Client: The target is a four-helix bundle copper-binding protein from Planctomycetia. My starting binder is a nanobody, numbered sequentially along its chain.

Target: MDRRNLLGALGAGAAGLVALGGTALAQQPHDHGKALDDCREVCGKAAHHCLEQLRKGGPNAEAHARAHEMTMDCQRFCSLAIDLTSSASPVAHHAHAACAEVCKECGEACDKVAGDKVMQDCAKTCREAEKHCRMMAKAGGHAH

Starting binder: EVQLVESGGGLVQAGGSLRLSCVASGITSGLDYMAWYRQPPGNERDWVATISDDGINYADSVKGRFTVSRDNAKNTLYLQMNSLEPEDTATYYCWDNDRGIWGQGTLVTVSS

Predicted starting complex, target first:
């Protein structure tokens, strides 16, 4: 397997299709794990940010409240998908499928908080995690 | 200095179309995460659409009627608005997330 994506199983460079690399190549699961870890971390910061904004009583309270709910839920689904992947669970693809849908909804909820860079950075990270989750859900489902 | 300037707004009859542009000046690295927001008279800014290297997302109220696109050679973000309704009346703002800046807005008025 000498493709970048190959990764693909087994290794890739720093290009945008870098998936893996033991010598820096073919480590798709490592790239996916980083996407979910980043999403969990950024959603944690965004959820705290939403709480701070709600406590101040400023504008966009409904958008912050909804985004708080979604960023908390997104963390839970990312954690489950990470845990099942780490244990090599044969049902991990179900967690990835659900995580993808939650990340999509979270990204939309974050975008609705107008002009808030913390929330928009979260939305971007959620959409990256969504793509990786969909890839993992399909790969795991097909492996059976 | 980085600036975003929206244009293309105006008065249009319901069912009509407009194309908005947002030109970014003073930018050397291109555009990535960009969005359109709109502010109806007397209301807060509402999200319309977001475009990034990862894809495009629309608010439910505009799906199928509005299309966002981006021309990085011209550092320009576009919003094609079709099948306009009176509820689309607002000042439309461009947002650059990476730089944390707004444009100055362009007014769209949809008459019934």
């Amino acid at each position: 397997m000498d493709r970048r994506n190959l990764l693909g199983a087994l290794g890739a460079g720093a290009a945008g299709l870098v998936a893996l690399g033991g010598t820096a190549l073919a480590q798709q699961p490592h790239d996916h794990g980083k996407a979910l870890d980043d999403c969990r971390e950024v959603c944690g910061k965004a959820a705290h940010h939403c709480l701070e904004q709600l406590r101040k009583g400023g504008p966009n309270a409904e958008a912050h409240a909804r985004a708080h709910e979604m960023t908390m839920d997104c963390q839970r689904f990312c954690s489950l998908a990470i845990d099942l992947t780490s244990s090599a669970s044969p049902v991990a693809h179900h967690a990835h499928a659900a995580c993808a849908e939650v990340c999509k909804e979270c990204g939309e909820a974050c975008d609705k908080v107008a002009g808030d860079k913390v929330m928009q950075d979260c939305a971007k990270t959620c959409r990256e995690a969504e793509k990786h989750c969909r890839m993992m859900a399909k790969a795991g489902g097909h492996a059976h | 200095e980085v600036q975003l300037v929206e244009s293309g707004g105006g008065l249009v009859q319901a069912g009509g179309s407009l194309r908005l542009s947002c030109v970014a000046s003073g930018i050397t690295s291109g555009l990535d995460y960009m969005a359109w927001y709109r502010q109806p008279p007397g209301n807060e800014r509402d999200w319309v659409a977001t475009i990034s290297d990862d894809g495009i997302n629309y608010a439910d109220s505009v799906k199928g009627r509005f299309t966002v696109s981006r021309d990085n050679a011209k550092n320009t973000l576009y919003l094609q608005m079709n099948s306009l309704e009176p509820e689309d009346t607002a000042t439309y703002y461009c947002w650059d997330n990476d730089r944390g800046i707004w444009g100055q807005g362009t007014l769209v008025t949809v008459s019934s």

What is the site like?

Consultant: It is a highly charged helical surface, including target Asp111, Lys117, Gln120, Lys124, Arg127 and Glu128, with a loop around Ala114 and Gly115. All structures and outcomes here are computed predictions, not measurements.

Client: Evaluate Gly100→Glu: better binder, worse or equivalent?

Consultant: Better, by prediction, so it becomes the current lead. In CDR3, Gly100 has no lasting contact, whereas glutamate rests against target Lys117. Binder Asp98 gains a salt bridge to that lysine, though binder Tyr33 loses its hydrogen bond to target Asp111. Negative charge probably suits the lysine's surroundings.

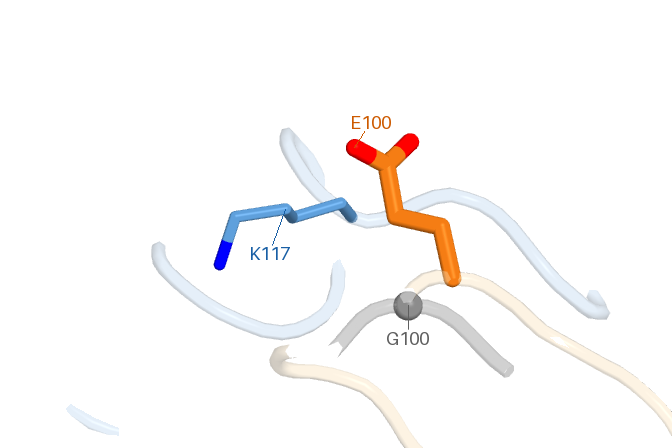
Gly100→Glu beside target Lys117, with the old side chain gray, the new one orange and target residues blue. The close-ups each come from a single predicted structure, whose polar contacts are dashed; the text goes by what most predictions agree on, which may be fewer bonds.

Client: Does Tyr33→Phe + Asp53→Glu favour or disfavour binding?

Consultant: It strongly disfavours predicted binding, leaving no reliable pose. In the lead, CDR1's Tyr33 hydrogen-bonds to the target's Gln120 backbone and packs against Gln120 and Lys124, while CDR2's Asp53 forms a salt bridge with Lys124. Either the missing hydroxyl or the longer acid could be responsible.

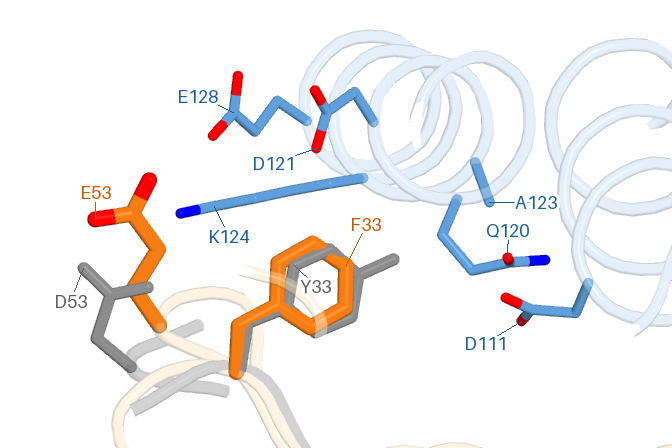
Tyr33→Phe + Asp53→Glu overlaid on the earlier pose, near target Gln120 and Lys124.

Client: How does Tyr33→Asn + Asp54→Ser stack up against the current lead?

Consultant: Ahead in predicted binding, so both replacements carry forward. Asn33 gives up the ring's packing but keeps the backbone hydrogen bond. In CDR2, Asp54 sits near the like-charged target Glu128; serine instead hydrogen-bonds to it, touches Lys124 and retains a backbone bond with Lys131. Binder Asp32 and Ser52 also gain contacts with target Lys124. Relieved repulsion plausibly helps, though neither replacement is isolated.

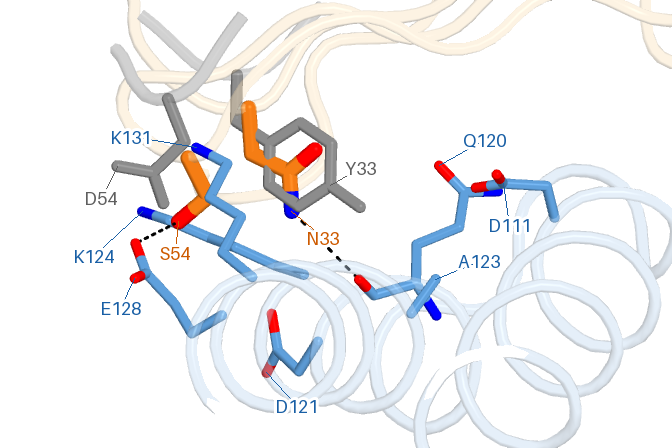
Tyr33→Asn + Asp54→Ser with target Gln120, Lys124, Glu128 and Lys131.

Client: Would you expect Thr50→Met to loosen the binder's hold?

Consultant: Yes, I expect it to loosen greatly, and no credible pose emerges. Thr50 in CDR2 hydrogen-bonds to target Asp111. Methionine is longer and has no hydroxyl, so it probably serves that carboxylate poorly.

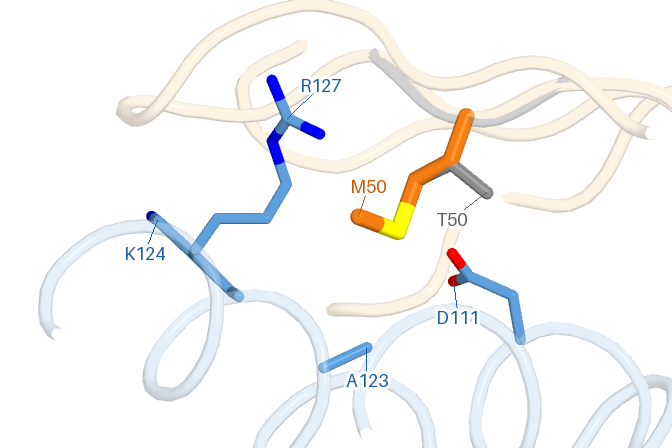
Thr50→Met superimposed on the earlier pose, near target Asp111.

Client: What does Asp32→Leu do to predicted binding?

Consultant: Nothing, essentially, so the lead stays. CDR1's Asp32 forms a salt bridge with target Lys124, while leucine finds no steady partner. Binder Asn33 also loses its hydrogen bond, suggesting that both contacts are dispensable here.

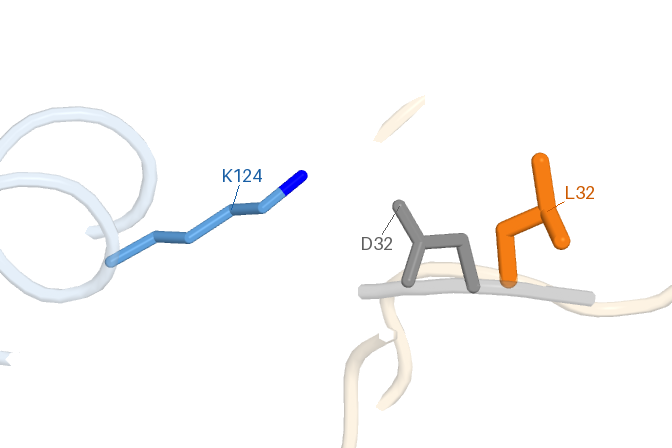
Asp32→Leu beside target Lys124.

Client: Is Thr50→Val + Ser52→Gly better, worse or equivalent?

Consultant: Far worse in the prediction, without a dependable pose. Valine resembles threonine in shape but cannot hydrogen-bond to target Asp111, and glycine removes the CDR2 side chain lying against target Lys124. This again suggests that Thr50's hydroxyl matters, although glycine may contribute.

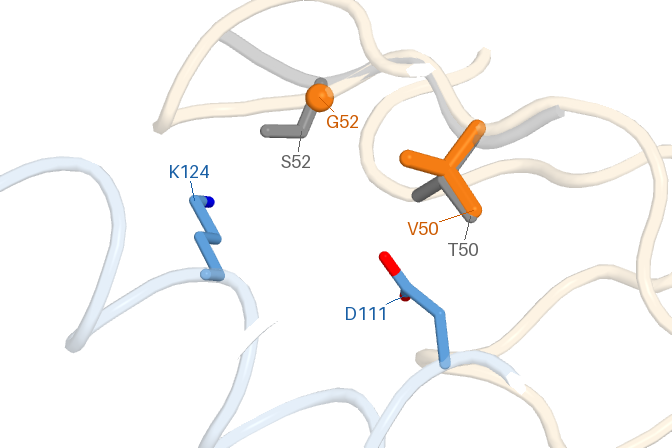
Thr50→Val + Ser52→Gly placed on the earlier pose, with target Asp111 and Lys124.

Client: Comment on whether Ser54→Asp + Asn57→Arg favours binding.

Consultant: It heavily disfavours modelled binding. Asp54 trades serine's hydrogen bonds for a like-charge encounter with target Glu128. CDR2's Asn57 leans on target Arg127; arginine does too, bringing positive charges together despite a new salt bridge to Glu130. The two repulsions may outweigh that gain.

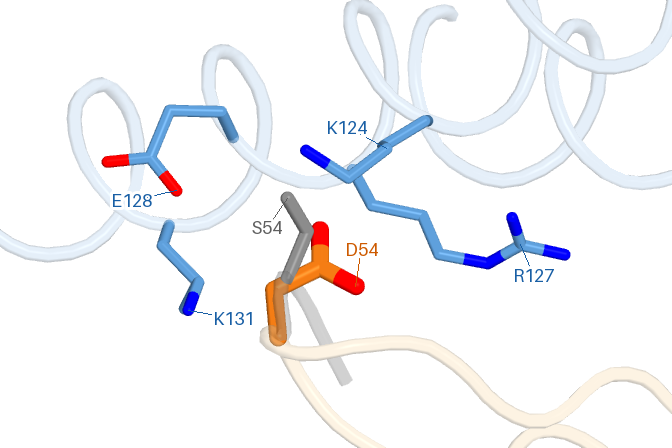
Ser54→Asp among target Lys124, Arg127, Glu128 and Lys131.

Client: Where does Gly55→Tyr + Trp95→Lys stand against the lead?

Consultant: Far behind in predicted binding, with no trustworthy pose. CDR2's Gly55 only grazes target Arg127, while CDR3's Trp95 covers target Gly115 and hydrogen-bonds to Gln120. Lysine probably cannot replace that flat surface, and tyrosine may crowd its neighbours.

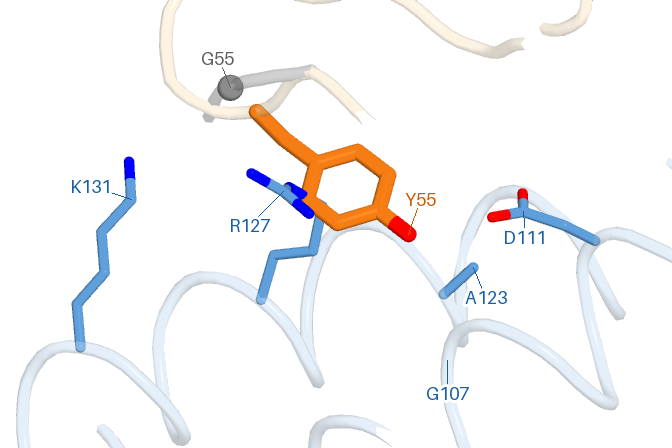
Gly55→Tyr overlaid on the earlier pose, near target Arg127 and Lys131.

Client: Would Asn97→Lys loosen the hold?

Consultant: Yes, sharply, according to a prediction that settles on no pose. Asn97 in CDR3 packs against target Lys117 and Gln120 and hydrogen-bonds to Asp121. Lysine could in principle pair with Asp121, but may be too long, or be repelled by Lys117.

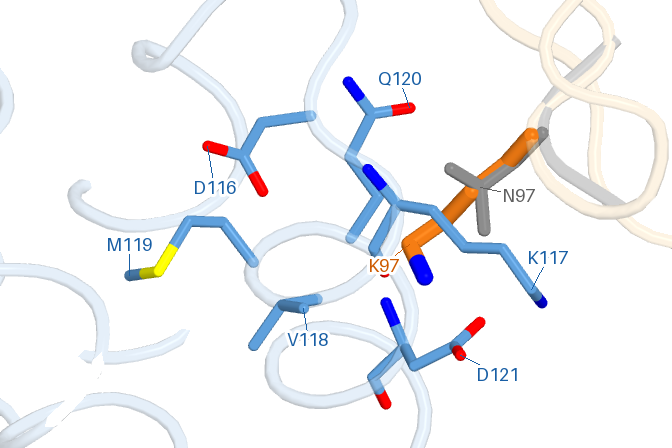
Asn97→Lys superimposed on the earlier pose, with target Lys117, Gln120 and Asp121.

Client: A verdict on the predicted effect of Ser54→Asp + Glu100→Phe?

Consultant: Decline, a large one, with no convincing pose. Aspartate would replace serine's bond to target Glu128 with repulsion, and phenylalanine removes the acid beside target Lys117. Both could hurt.

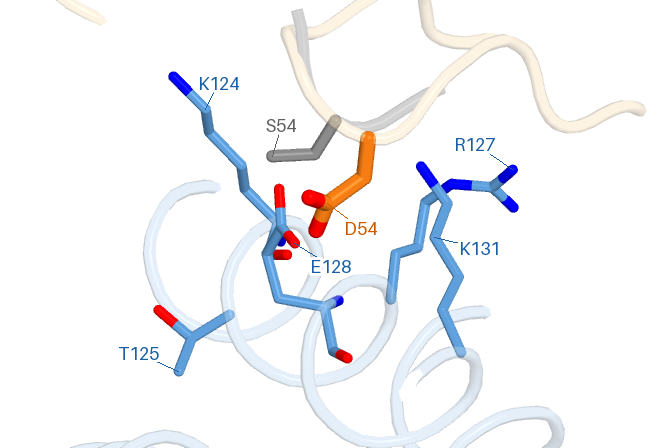
Ser54→Asp placed on the earlier pose, near target Glu128 and Lys131.

Client: Evaluate Asn57→Gly + Glu100→Tyr.

Consultant: A much worse binder, as modelled, and differently posed. Gly57 loses asparagine's contact with target Arg127. Tyr100 leaves target Lys117, hydrogen-bonding to His49 and touching Glu52, Gln53 and Lys56. Those contacts belong to another arrangement, so they do not reinforce the original interface.

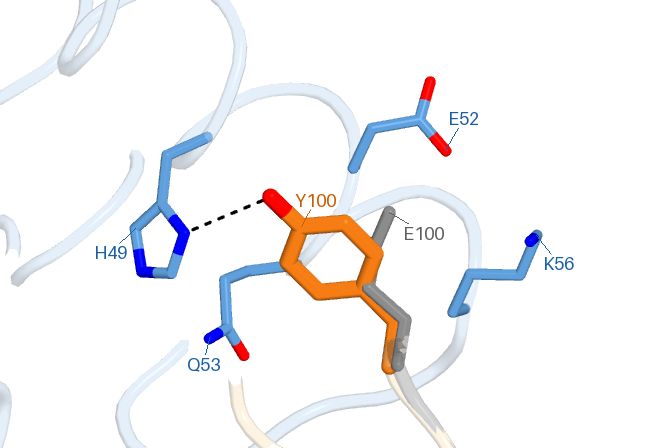
Glu100→Tyr with the old binder laid onto the new pose, near target His49, Glu52, Gln53 and Lys56.

Client: Does Ser54→His + Asn97→Val favour or disfavour binding?

Consultant: It disfavours predicted binding. His54 keeps the hydrogen bond to target Glu128 but loses the backbone bond with Lys131. Val97 preserves the packing but cannot bond to target Asp121. Binder Asp32, Asn33 and Ser52 lose contacts too, so the cost may be shared.

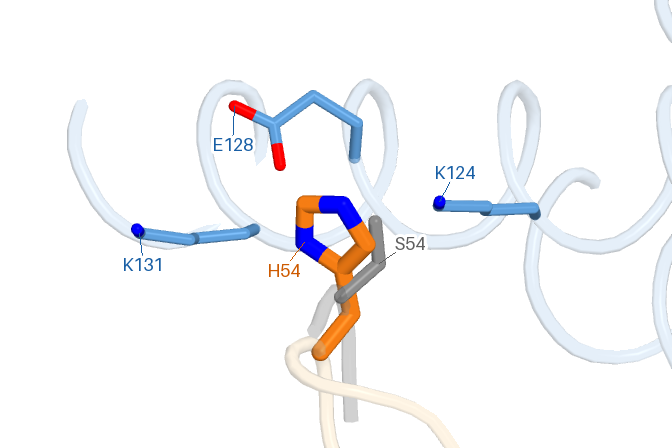
Ser54→His with target Lys124, Glu128 and Lys131.

Client: How does Asn33→Tyr + Asp98→Pro compare with the lead?

Consultant: Behind it in computed binding. Tyr33 adds packing on target Gln120 and Lys124 and a hydrogen bond to Asp111. In CDR3, proline removes Asp98's like-charge pairing with target Asp121 and just brushes Lys117. Those apparent gains do not explain the result; perhaps proline strains the loop, or reduced packing by binder Ser52 and Ser54 matters.

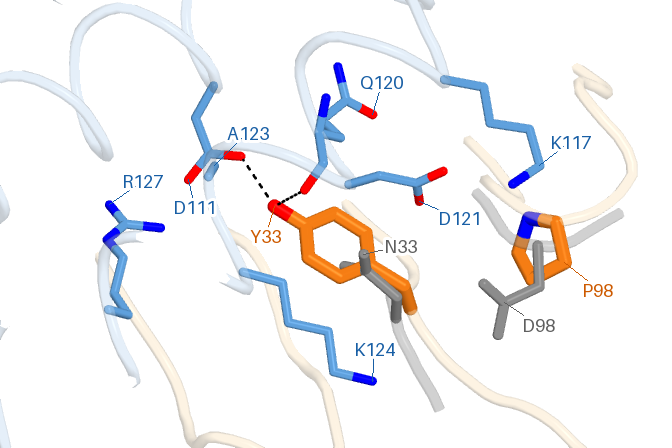
Asn33→Tyr + Asp98→Pro near target Asp111, Lys117, Gln120, Asp121 and Lys124.

Client: Would you expect Asn57→Arg + Trp95→Leu to loosen the hold?

Consultant: Yes, I expect a much weaker hold, and the pose is unreliable. Arginine would put positive charge beside target Arg127, while leucine offers neither tryptophan's broad ring over target Gly115 nor its bond to Gln120. Either could account for it.

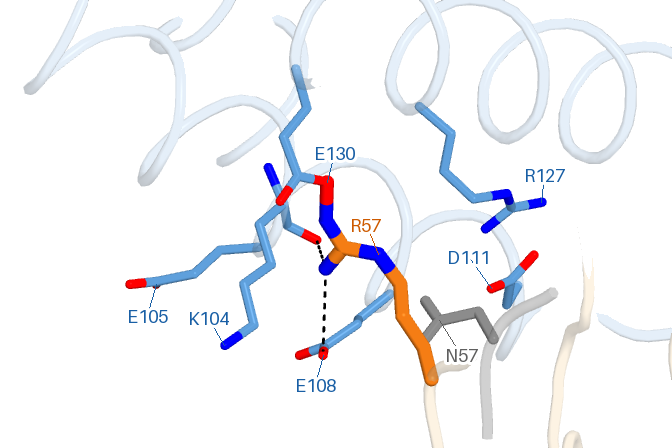
Asn57→Arg with target Glu108, Arg127 and Glu130.

Client: Sum up the predicted effect of Asn57→Tyr + Glu100→Gln.

Consultant: Decline, and a steep one, with no secure pose. Tyrosine may be too bulky for asparagine's place against target Arg127. Glutamine keeps glutamate's shape beside target Lys117 but drops its charge. Their effects cannot be separated.

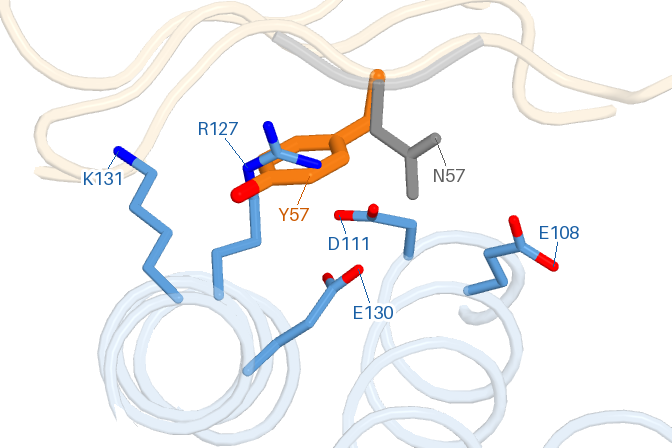
Asn57→Tyr overlaid on the earlier pose, near target Arg127 and Glu130.

Client: Is Asp32→Glu + Gly55→Thr better, worse or equivalent?

Consultant: About equivalent in predicted binding, so the lead stands. Glu32 loses the salt bridge to target Lys124, and Thr55 loses glycine's faint contact with Arg127. Binder Asp53 and Asn57 pick up those respective partners, possibly also offsetting hydrogen bonds lost by binder Asn33 and Ser54.

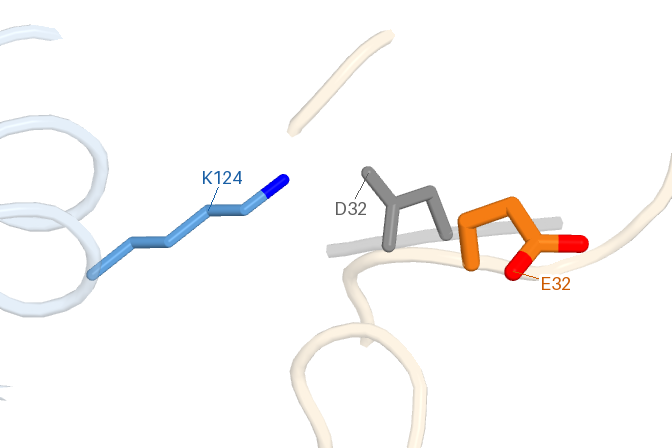
Asp32→Glu beside target Lys124.

Client: Comment on whether Ser52→Arg + Asn97→Gly favours binding.

Consultant: It strongly disfavours modelled binding. Arg52 keeps serine's packing on target Lys124 and adds a salt bridge to Asp111 and hydrogen bonds to Gln120, but approaches the positive Arg127. Gly97 loses the bond to target Asp121 and most of its packing. Repulsion and lost contacts probably outweigh the additions.

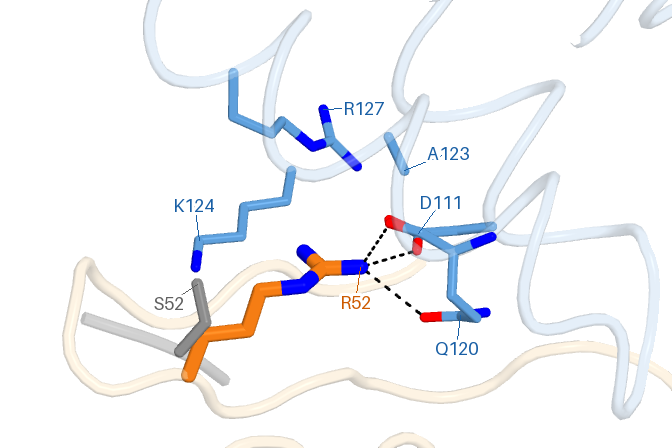
Ser52→Arg among target Asp111, Gln120, Lys124 and Arg127.

Client: Which design is best overall?

Consultant: The one carrying Gly100→Glu + Tyr33→Asn + Asp54→Ser. It is predicted to bind far better than the start, with a confidently modelled interface.

Final binder: EVQLVESGGGLVQAGGSLRLSCVASGITSGLDNMAWYRQPPGNERDWVATISDSGINYADSVKGRFTVSRDNAKNTLYLQMNSLEPEDTATYYCWDNDREIWGQGTLVTVSS

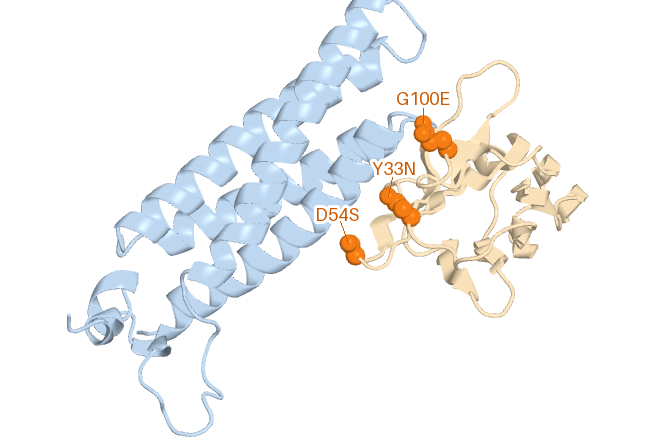
The final complex, with the target pale blue, the binder pale orange and side chains that differ from the start as orange spheres.

Client: What does this target want from a binder?

Consultant: The predictions favour small polar side chains along the charged helix: binder Thr50 bonding to target Asp111, Asn97 to Asp121 and Ser54 to Glu128, with Asn33, Ser52 and Asn57 nearby. They also favour an acid at binder position 100, beside target Lys117. The binder's aromatic Tyr37, Trp95 and Trp102 cover the target's Ala114–Gly115 loop, and its Trp47 rests on Asp111 and Lys112, though only Trp95 among these is varied. Binder position 32 is tolerant.

Avoid methionine at binder position 50 and lysine at 97. Paired replacements also argue, less directly, against losing the hydroxyl at 50 or the ring at 95, and against placing an acid by target Glu128 or an arginine by target Arg127.